Student: This site on a ketosteroid isomerase-like protein mixes nonpolar side chains with glycine-rich stretches that offer little but backbone. How does a binder cover the greasy patches while satisfying the polar groups between them? My starting point is a 94-residue minibinder.

Target: MNATGIVEKALRAGREQDGEALAALMAPDGWIEWPFRPPGAPARMTGRARIREFLAGANGLIRFDEYRNVVIHETTDPEVVIAEYDVEGTVVASGAPFRQTVIAVFRVRDGLIESYRDYINPLPLIEVLNAT

Starting binder: GVTTWVLLQIKLPAKDVNNLEILRKALAEKMKESIPGQPADEFEIESVDVLAKEVGLERLIVRAGDKRYKIILTKALSKDGKPAYVFFWAGQLN

This is the structural model for those sequences.
């Protein structure tokens, strides 16, 4: 499966909030990074096993309802793929809408994700936390 | 309001995740390790509000010494009864 196909699976796992599916796409020594994040959130999580454990507890605050405006860019490096998308969701506690624009940069090697830079927008999340 | 949020995780045996005293001790230890300036000595859960039971979402107000925190947590069990994961945001209240 080429890099674009792996990225499509990763986006589907994210949309479905399926942490096990996302972890299974990670290389054993792969990592996720969050360049933008609330203070105190992890900047980087290395290792499939560590990522699996982290993602197992990461659901419940916000329900993702839809990914919109999905664009997947292939680059001149066949291992590197960039995705853009908008998350539309719902704050579970209040029913209020949640929206976030994301850019994600993936490096795919041997059919697995070696690195995943998840450029989320942390401001909507901080607003949800403050309101909850 | 809350000035700063931190994101933390603890892992507990599934049988213990709903035991408030075990949860209190686990939260206290993790916050002491992870939040600069968090006092070690006193840690009390002042309130627990269940926000969405189906996803294990709860809000706690805790007192750690002379500081109070809002904790927003989720309790997740694996499909095959493995340990519970408690993923939580902690924000110091003014």
């Amino acid at each position: 499966m080429n890099a674009t196909g792996i990225v499509e699976k990763a986006l589907r796992a994210g949309r479905e909030q399926d942490g096990e599916a996302l972890a299974a796409l990670m290389a054993p020594d792969g990592w996720i990074e969050w360049p933008f994040r609330p203070p105190g959130a992890p900047a980087r999580m290395t290792g499939r096993a560590r990522i699996r454990e982290f993602l197992a507890g990461a659901n419940g605050l916000i329900r993702f309802d839809e990914y919109r405006n999905v664009v997947i860019h292939e680059t001149t490096d066949p291992e590197v793929v960039i995705a853009e998308y908008d998350v539309e969701g719902t704050v579970v506690a209040s029913g209020a809408p949640f929206r976030q624009t994301v850019i994600a940069v993936f490096r795919v090697r041997d059919g697995l994700i070696e690195s995943y830079r998840d450029y989320i927008n942390p401001l909507p999340l901080i607003e949800v936390l403050n309101a909850t | 309001g809350v000035t700063t949020w931190v994101l933390l995780q603890i892992k507990l045996p599934a049988k213990d995740v709903n035991n408030l005293e075990i949860l209190r001790k686990a939260l206290a230890e993790k916050m002491k390790e992870s939040i600069p300036g968090q006092p070690a000595d006193e840690f009390e859960i002042e309130s627990v509000d269940v926000l969405a039971k189906e996803v294990g979402l709860e809000r706690l107000i805790v007192r750690a010494g002379d500081k109070r925190y809002k904790i927003i947590l989720t309790k997740a069990l694996s499909k095959d009864g493995k340990p519970a994961y408690v993923f939580f945001w902690a924000g110091q209240l003014n």

Tutor: The structures and binding effects we discuss are all computed, and none has been tested experimentally. The binder lays a sheet across the site. Its Leu7 and Phe87 meet target Phe54, its Leu57 meets target Leu61 and Val92, and its Trp5, Ile72 and Trp89 gather around target Leu129. We compare each variant with the template, the best design so far.

Student: Is T4Y with Q92E a favourable change?

Tutor: Yes, it is predicted to be favourable, and both mutations enter the template. Thr4, in the binder's opening loop, has no lasting contact, whereas Tyr4 rests against target Pro39. Aromatic rings pair well with proline, which may explain the gain. Binder position 92 makes no steady contact either way, but its share cannot be separated.

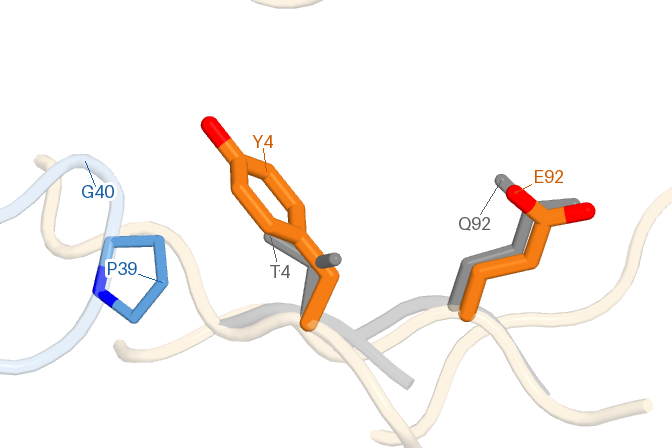
The T4Y and Q92E variant near target Pro39 and Gly40, with old side chains gray, new ones orange and target residues blue. Dashes in these pictures mark polar contacts in a single prediction; the description keeps to bonds found in a majority of the models.

Student: Does L57F with F87V improve on the template?

Tutor: No, it is a large predicted step backward, with no reliable bound arrangement. In the template, binder Leu57 fits against target Leu61, Val92 and Ala93, while binder Phe87 covers target Phe54, Gly57 and Ala58. A ring might crowd the first patch and valine might underfill the second, but neither idea can be checked.

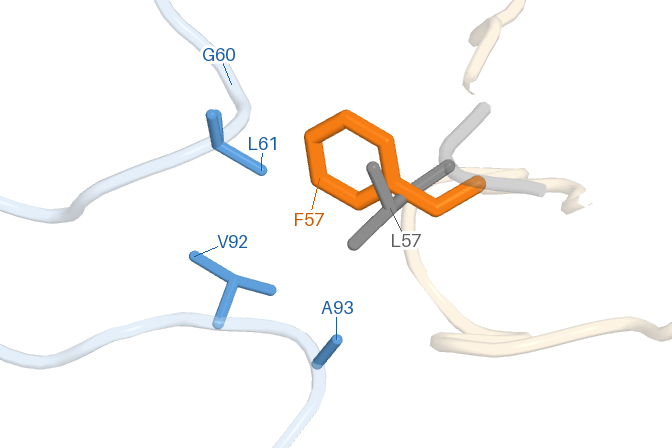
L57F beside target Gly60, Leu61, Val92 and Ala93.

Student: How does binding shift, if at all, with K70R and Y85F?

Tutor: It shifts downward in the prediction. Binder Lys70 hydrogen-bonds to the backbone of target Leu129 and Asn130, while arginine keeps only the Asn130 bond. Lysine's compact charged tip may suit this helix end better. Binder Phe85 touches target Glu53 and Ala56 as tyrosine does, though binder Ala76 loses target Gly57.

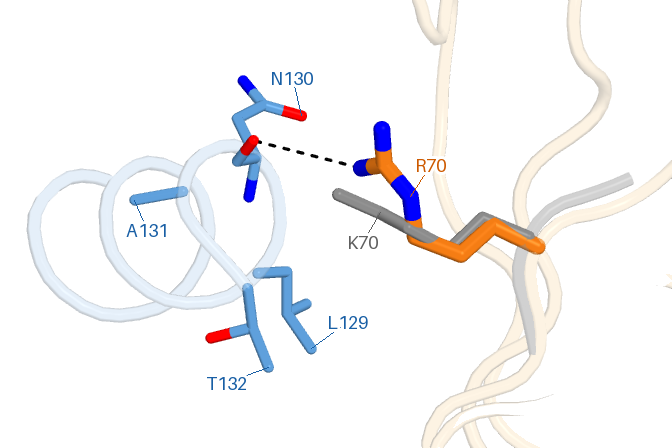
K70R beside target Leu129, Asn130, Ala131 and Thr132.

Student: How does a variant with V6A, L57M and F87W compare?

Tutor: Its predicted affinity falls short of the template's. Binder Trp87 adds hydrogen bonds to the backbone of target Phe54 and Gly57, but binder Thr74 loses its own bond to Gly57. Binder Met57 gives up target Ala93, binder Val55 leaves target Gly60, and binder position 6 stays marginal. The larger ring may gain contacts at its neighbours' expense.

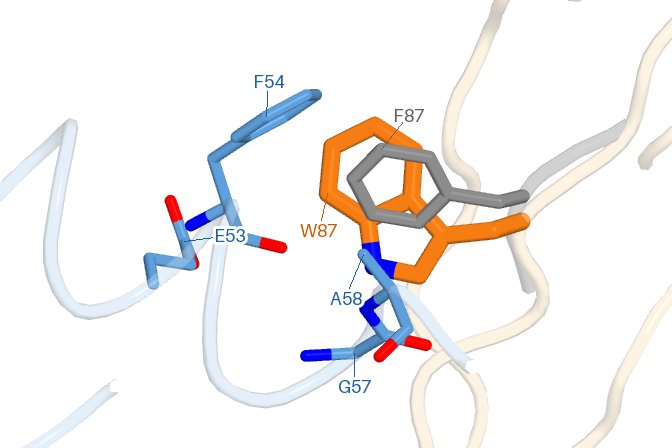
F87W beside target Glu53, Phe54, Gly57 and Ala58.

Student: Do W5V and Q9Y strengthen, weaken or preserve binding?

Tutor: They weaken it, by this estimate. Binder Trp5 lies on target Leu129 and hydrogen-bonds to target Asn130. Valine does neither, touching target Pro38 instead, and binder Tyr4 loses target Pro39. Binder Tyr9 packs against target Phe54, which glutamine only grazes here, but that apparently cannot compensate.

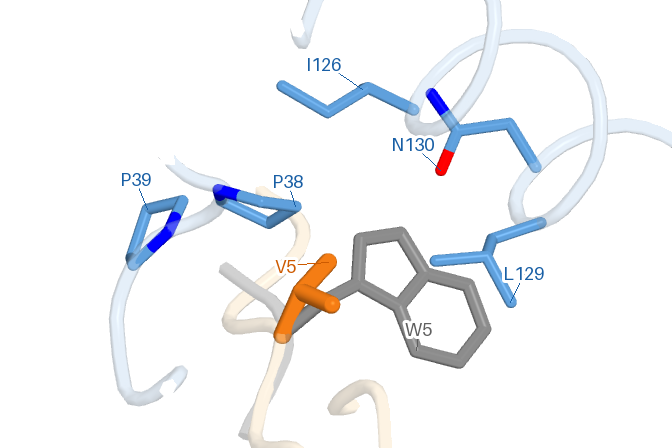
W5V among target Pro38, Pro39, Ile126, Leu129 and Asn130.

Student: How would you classify L8G with F87Q?

Tutor: As affinity-enhancing in the prediction, so both join the template. Binder Gln87 still lies against target Phe54 and Gly57, and its amide hydrogen-bonds to the Phe54 backbone, which phenylalanine's side chain cannot do. Binder position 8 has no steady contact, yet neighbouring Leu7 gains a backbone bond to target Gly40. Glycine may let that strand adjust, so either mutation could be helping.

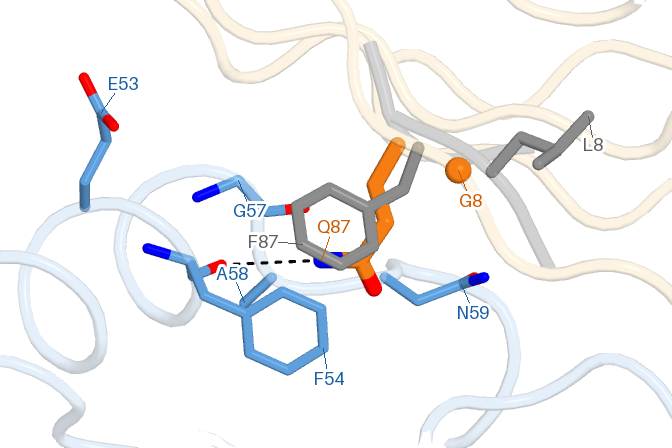
The F87Q and L8G variant near target Glu53, Phe54, Gly57, Ala58 and Asn59.

Student: Are Q9V, I72P and Q87L favourable together?

Tutor: No, they are predicted to be strongly unfavourable, and no trustworthy complex emerges. They remove the binder amides that bond to the backbone of target Glu53 and Phe54, along with the isoleucine touching target Leu129 and Thr132. Proline also lacks the backbone NH used in strand pairing, so the binder's sheet may suffer.

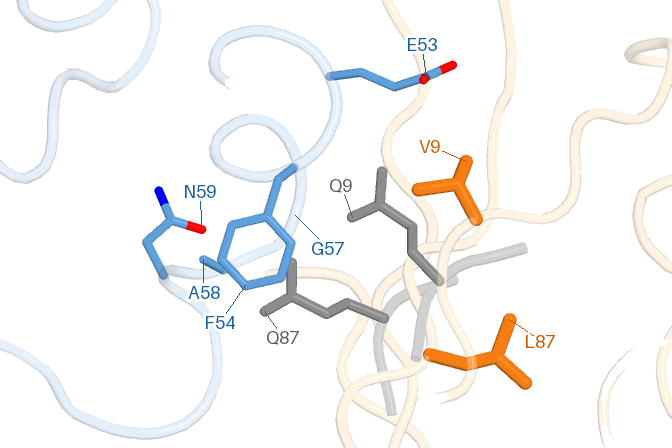
Q87L and Q9V near target Glu53, Phe54, Gly57, Ala58 and Asn59.

Student: Is T3I with T74Y an improvement?

Tutor: No, the prediction is roughly equal, and the template stays. Binder position 3 only skims the target either way. Binder Tyr74 trades threonine's bond to the target Gly60 backbone for packing against target Ala58, Gly60 and Leu61. Meanwhile binder Leu57 loses Leu61 and binder Gln87 loses its hydrogen bond, so gains and losses may cancel.

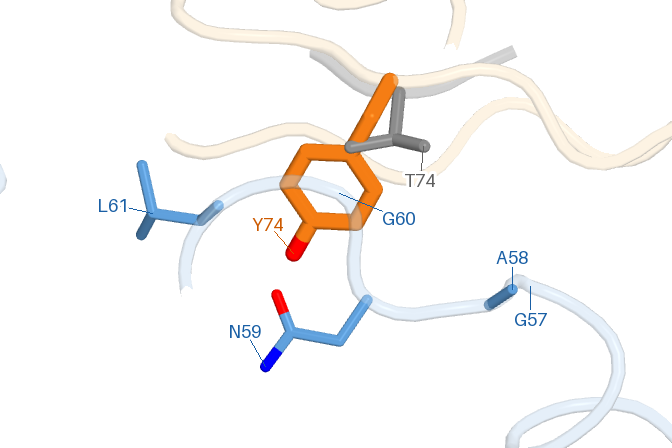
T74Y beside the target stretch from Gly57 to Leu61.

Student: Which way does binding move with W5Y and Q87E?

Tutor: Downward, as modelled. Binder Tyr5 stays on target Leu129 and hydrogen-bonds to Asn130, but the backbone bond to target Pro39 goes. Binder Glu87 loses its hold on target Phe54 and only brushes Gly57 and Asn59. Despite resembling glutamine in shape, charged glutamate cannot donate a hydrogen bond to a carbonyl, which plausibly contributes.

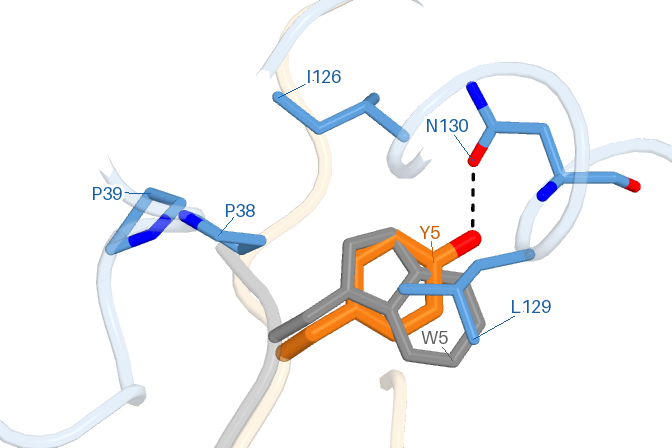
W5Y among target Pro38, Pro39, Ile126, Leu129 and Asn130.

Student: How does the combination of G1R, Y4N and K70T measure up?

Tutor: It falls far short in predicted affinity. None of the new residues holds a steady contact. The binder loses Tyr4's packing on target Pro39 and Gly40, and Lys70's bonds to the backbone of target Leu129 and Asn130, which threonine is probably too short to reach. Binder Gly1 has little contact to lose.

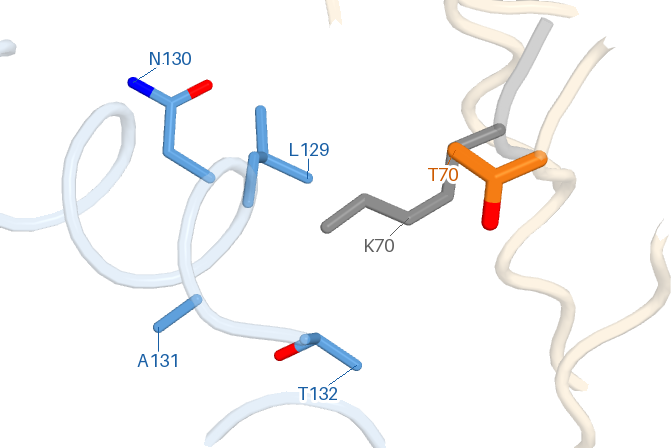
K70T near target Leu129, Asn130, Ala131 and Thr132.

Student: What is your estimate for I10V, Q38L and P83V?

Tutor: They strengthen binding, by this estimate, and all three go into the template. None of these binder positions touches the target steadily, before or after, and binder Leu7 and Thr74 even lose hydrogen bonds. The contacts do not explain this result. Valine suits a strand better than proline does, so an effect on the fold is conceivable.

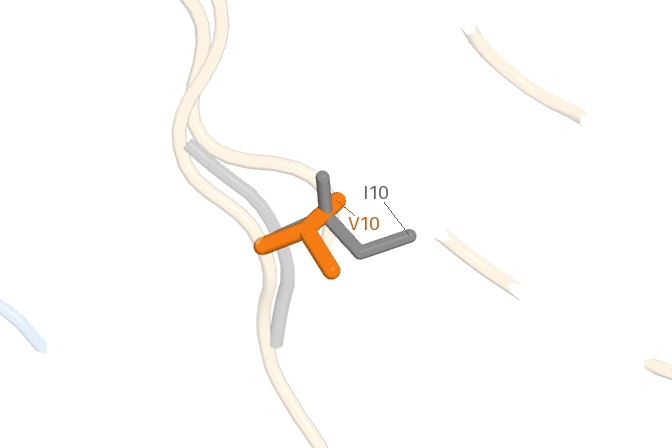
I10V, with no target residue close enough to be drawn.

Student: Is K70H with Q87P affinity-enhancing, affinity-reducing or neutral?

Tutor: It is predicted to be sharply affinity-reducing, and no dependable pose is found. Histidine is shorter than lysine and usually uncharged, so it may serve the backbone of target Leu129 and Asn130 poorly. Proline removes the binder's side-chain bond to target Phe54 and could distort its strand.

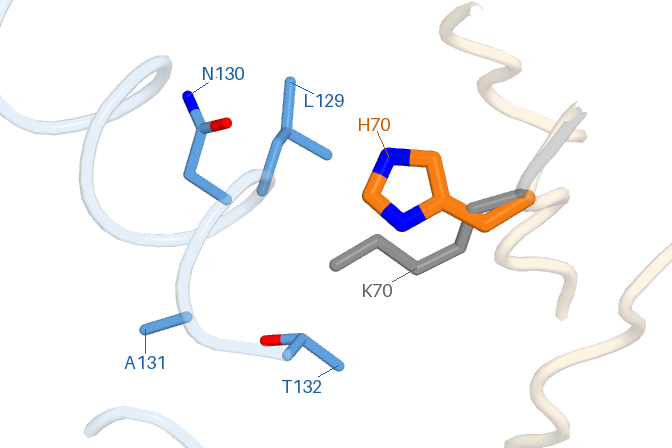
K70H, laid onto the template's pose, near target Leu129, Asn130, Ala131 and Thr132.

Student: Would W5F with L7Y be favourable?

Tutor: No, it is computed to be very unfavourable. Binder Phe5 still touches target Leu129 and Asn130, and binder Tyr7 keeps leucine's partners, target Ala41, Pro42 and Phe54. However, position 5 loses its backbone bonds to target Pro39 and Ala41, and binder Gln87 stops packing on Phe54. The altered shapes may keep the backbones from meeting properly.

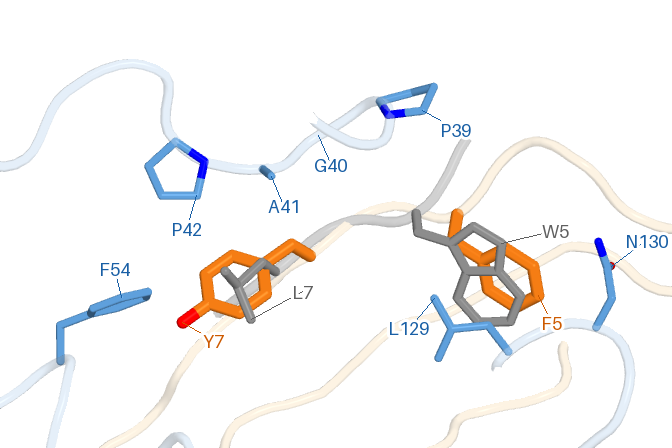
W5F and L7Y near target Pro39 to Pro42, Phe54, Leu129 and Asn130.

Student: Does T3S with Q87N improve things?

Tutor: No, predicted binding is about equal, so neither is kept. Binder Asn87 retains the bond to the target Phe54 backbone and adds one to Gly57, while losing contact with Ala58. Binder Ser3 remains peripheral. Either amide seems able to serve at position 87.

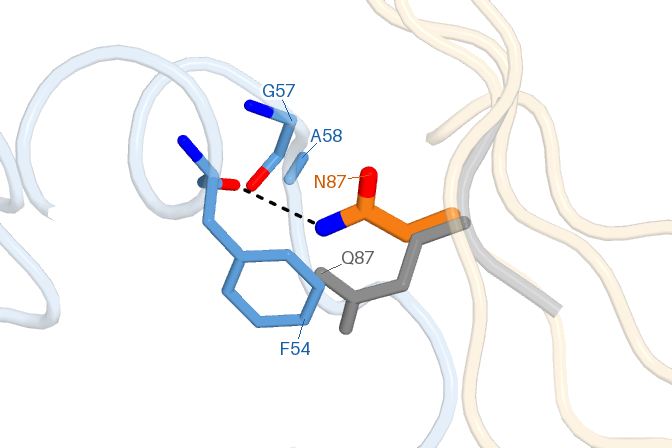
Q87N beside target Phe54, Gly57 and Ala58.

Student: Does binding shift with Y4W and R59Y?

Tutor: It is expected to shift downward. Binder Trp4 covers target Pro39 and Gly40 as tyrosine does, gaining no partner. Binder Tyr59 rests against target Thr132 but lacks arginine's hydrogen bond to its backbone, and binder Val2 loses a bond to target Asn130. Those polar losses may be the cost.

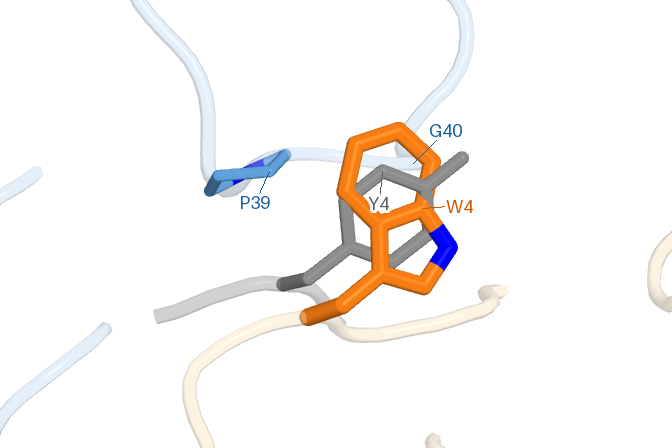
Y4W beside target Pro39 and Gly40.

Student: How does T3I with R59Q compare with the template?

Tutor: It falls well short in the prediction. Binder Ile3 has no steady contact, and binder Gln59 hardly reaches target Thr132, though Lys70 picks up a bond there. The binder's opening loop also loses contacts with target Gly40 and Asn130. Since T3I appeared earlier in a neutral variant, losing arginine's reach and charge is the likelier cause, though that comparison involves another template and partner mutation.

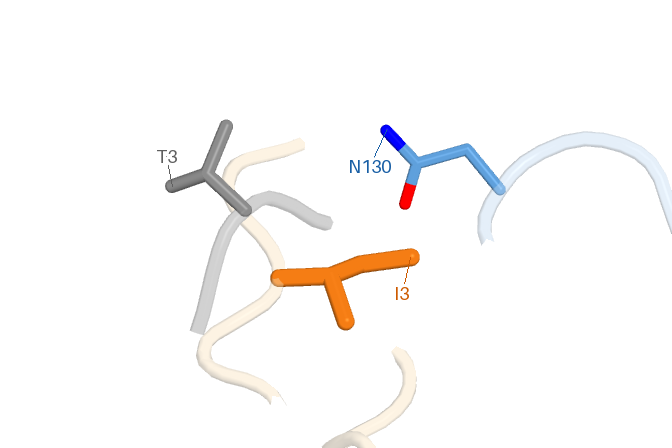
T3I near target Asn130, with the old binder laid onto the new pose.

Student: Do Y4D, L7R and Y85I strengthen, weaken or preserve binding?

Tutor: They weaken it greatly, by this estimate, and the binder shifts position. All three sites lose their target partners: Pro39 and Gly40 for Tyr4, Ala41, Pro42 and Phe54 for Leu7, and Glu53 and Ala56 for Tyr85. Charges probably suit the first two, largely nonpolar, patches badly, and isoleucine offers less reach than tyrosine.

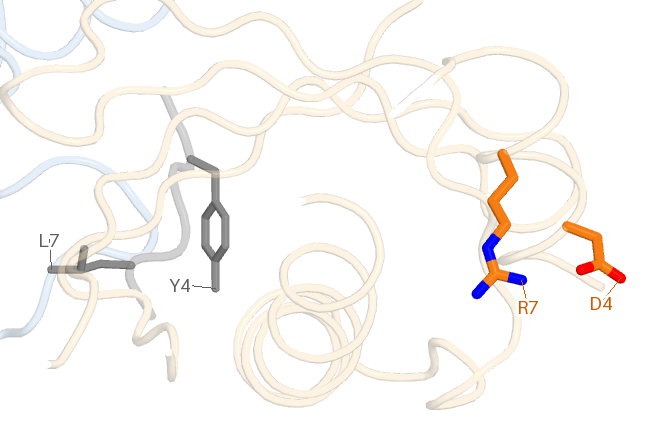
L7R and Y4D, with the old binder laid onto the new pose and no target residue close enough to be drawn.

Student: How would you classify L7W with R59F?

Tutor: As strongly affinity-reducing in the model. Binder Trp7 keeps leucine's contacts and adds target Gly40, but binder Tyr4 loses that residue and binder Gln9 loses target Phe54, which suggests crowding. Binder Phe59 touches target Thr132 without arginine's hydrogen bond.

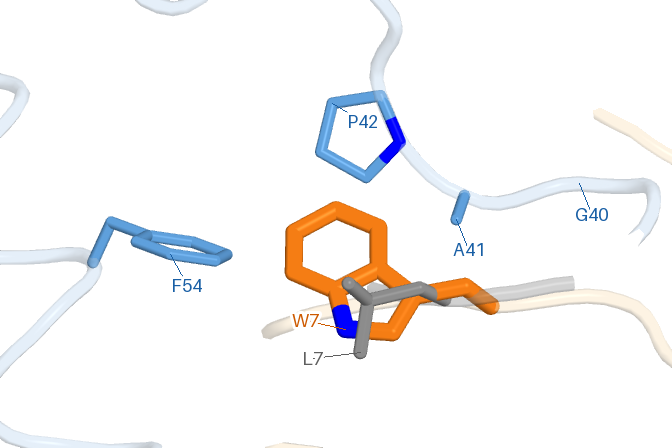
L7W beside target Gly40, Ala41, Pro42 and Phe54.

Student: Which design comes out best overall?

Tutor: The template carrying T4Y, L8G, I10V, Q38L, P83V, F87Q and Q92E. Its predicted binding is far better than the starting binder's, and its interface is modelled with confidence.

Final binder: GVTYWVLGQVKLPAKDVNNLEILRKALAEKMKESIPGLPADEFEIESVDVLAKEVGLERLIVRAGDKRYKIILTKALSKDGKVAYVQFWAGELN

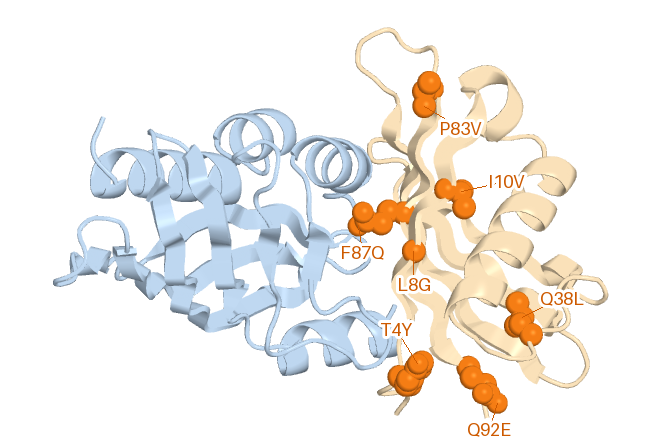
The final complex, with the target pale blue, the binder pale orange and side chains that differ from the start as orange spheres.

Student: So what does this target want from a binder?

Tutor: The predictions favor nonpolar packing interspersed with hydrogen bonds to the target's backbone. For packing, they favor an aromatic ring at binder position 4 over target Pro39, tryptophans at 5 and 89 with isoleucine at 72 around target Leu129, and leucines at 7 and 57 against target Phe54 and Leu61 respectively. Binder Gln9, Lys11 and Tyr85 surround target Glu53, with the lysine forming a salt bridge.

For the target's backbone, they favor a neutral amide at binder position 87 beside Phe54, and long, positive donors, Lys70 and Arg59, for the stretch from Leu129 to Thr132. They argue against prolines in the contacting strands, charges at 4 or 7, large rings at 7, glutamate at 87, and replacing Trp5, Arg59 or Lys70. Because every variant combines mutations, these preferences for single positions remain inferences.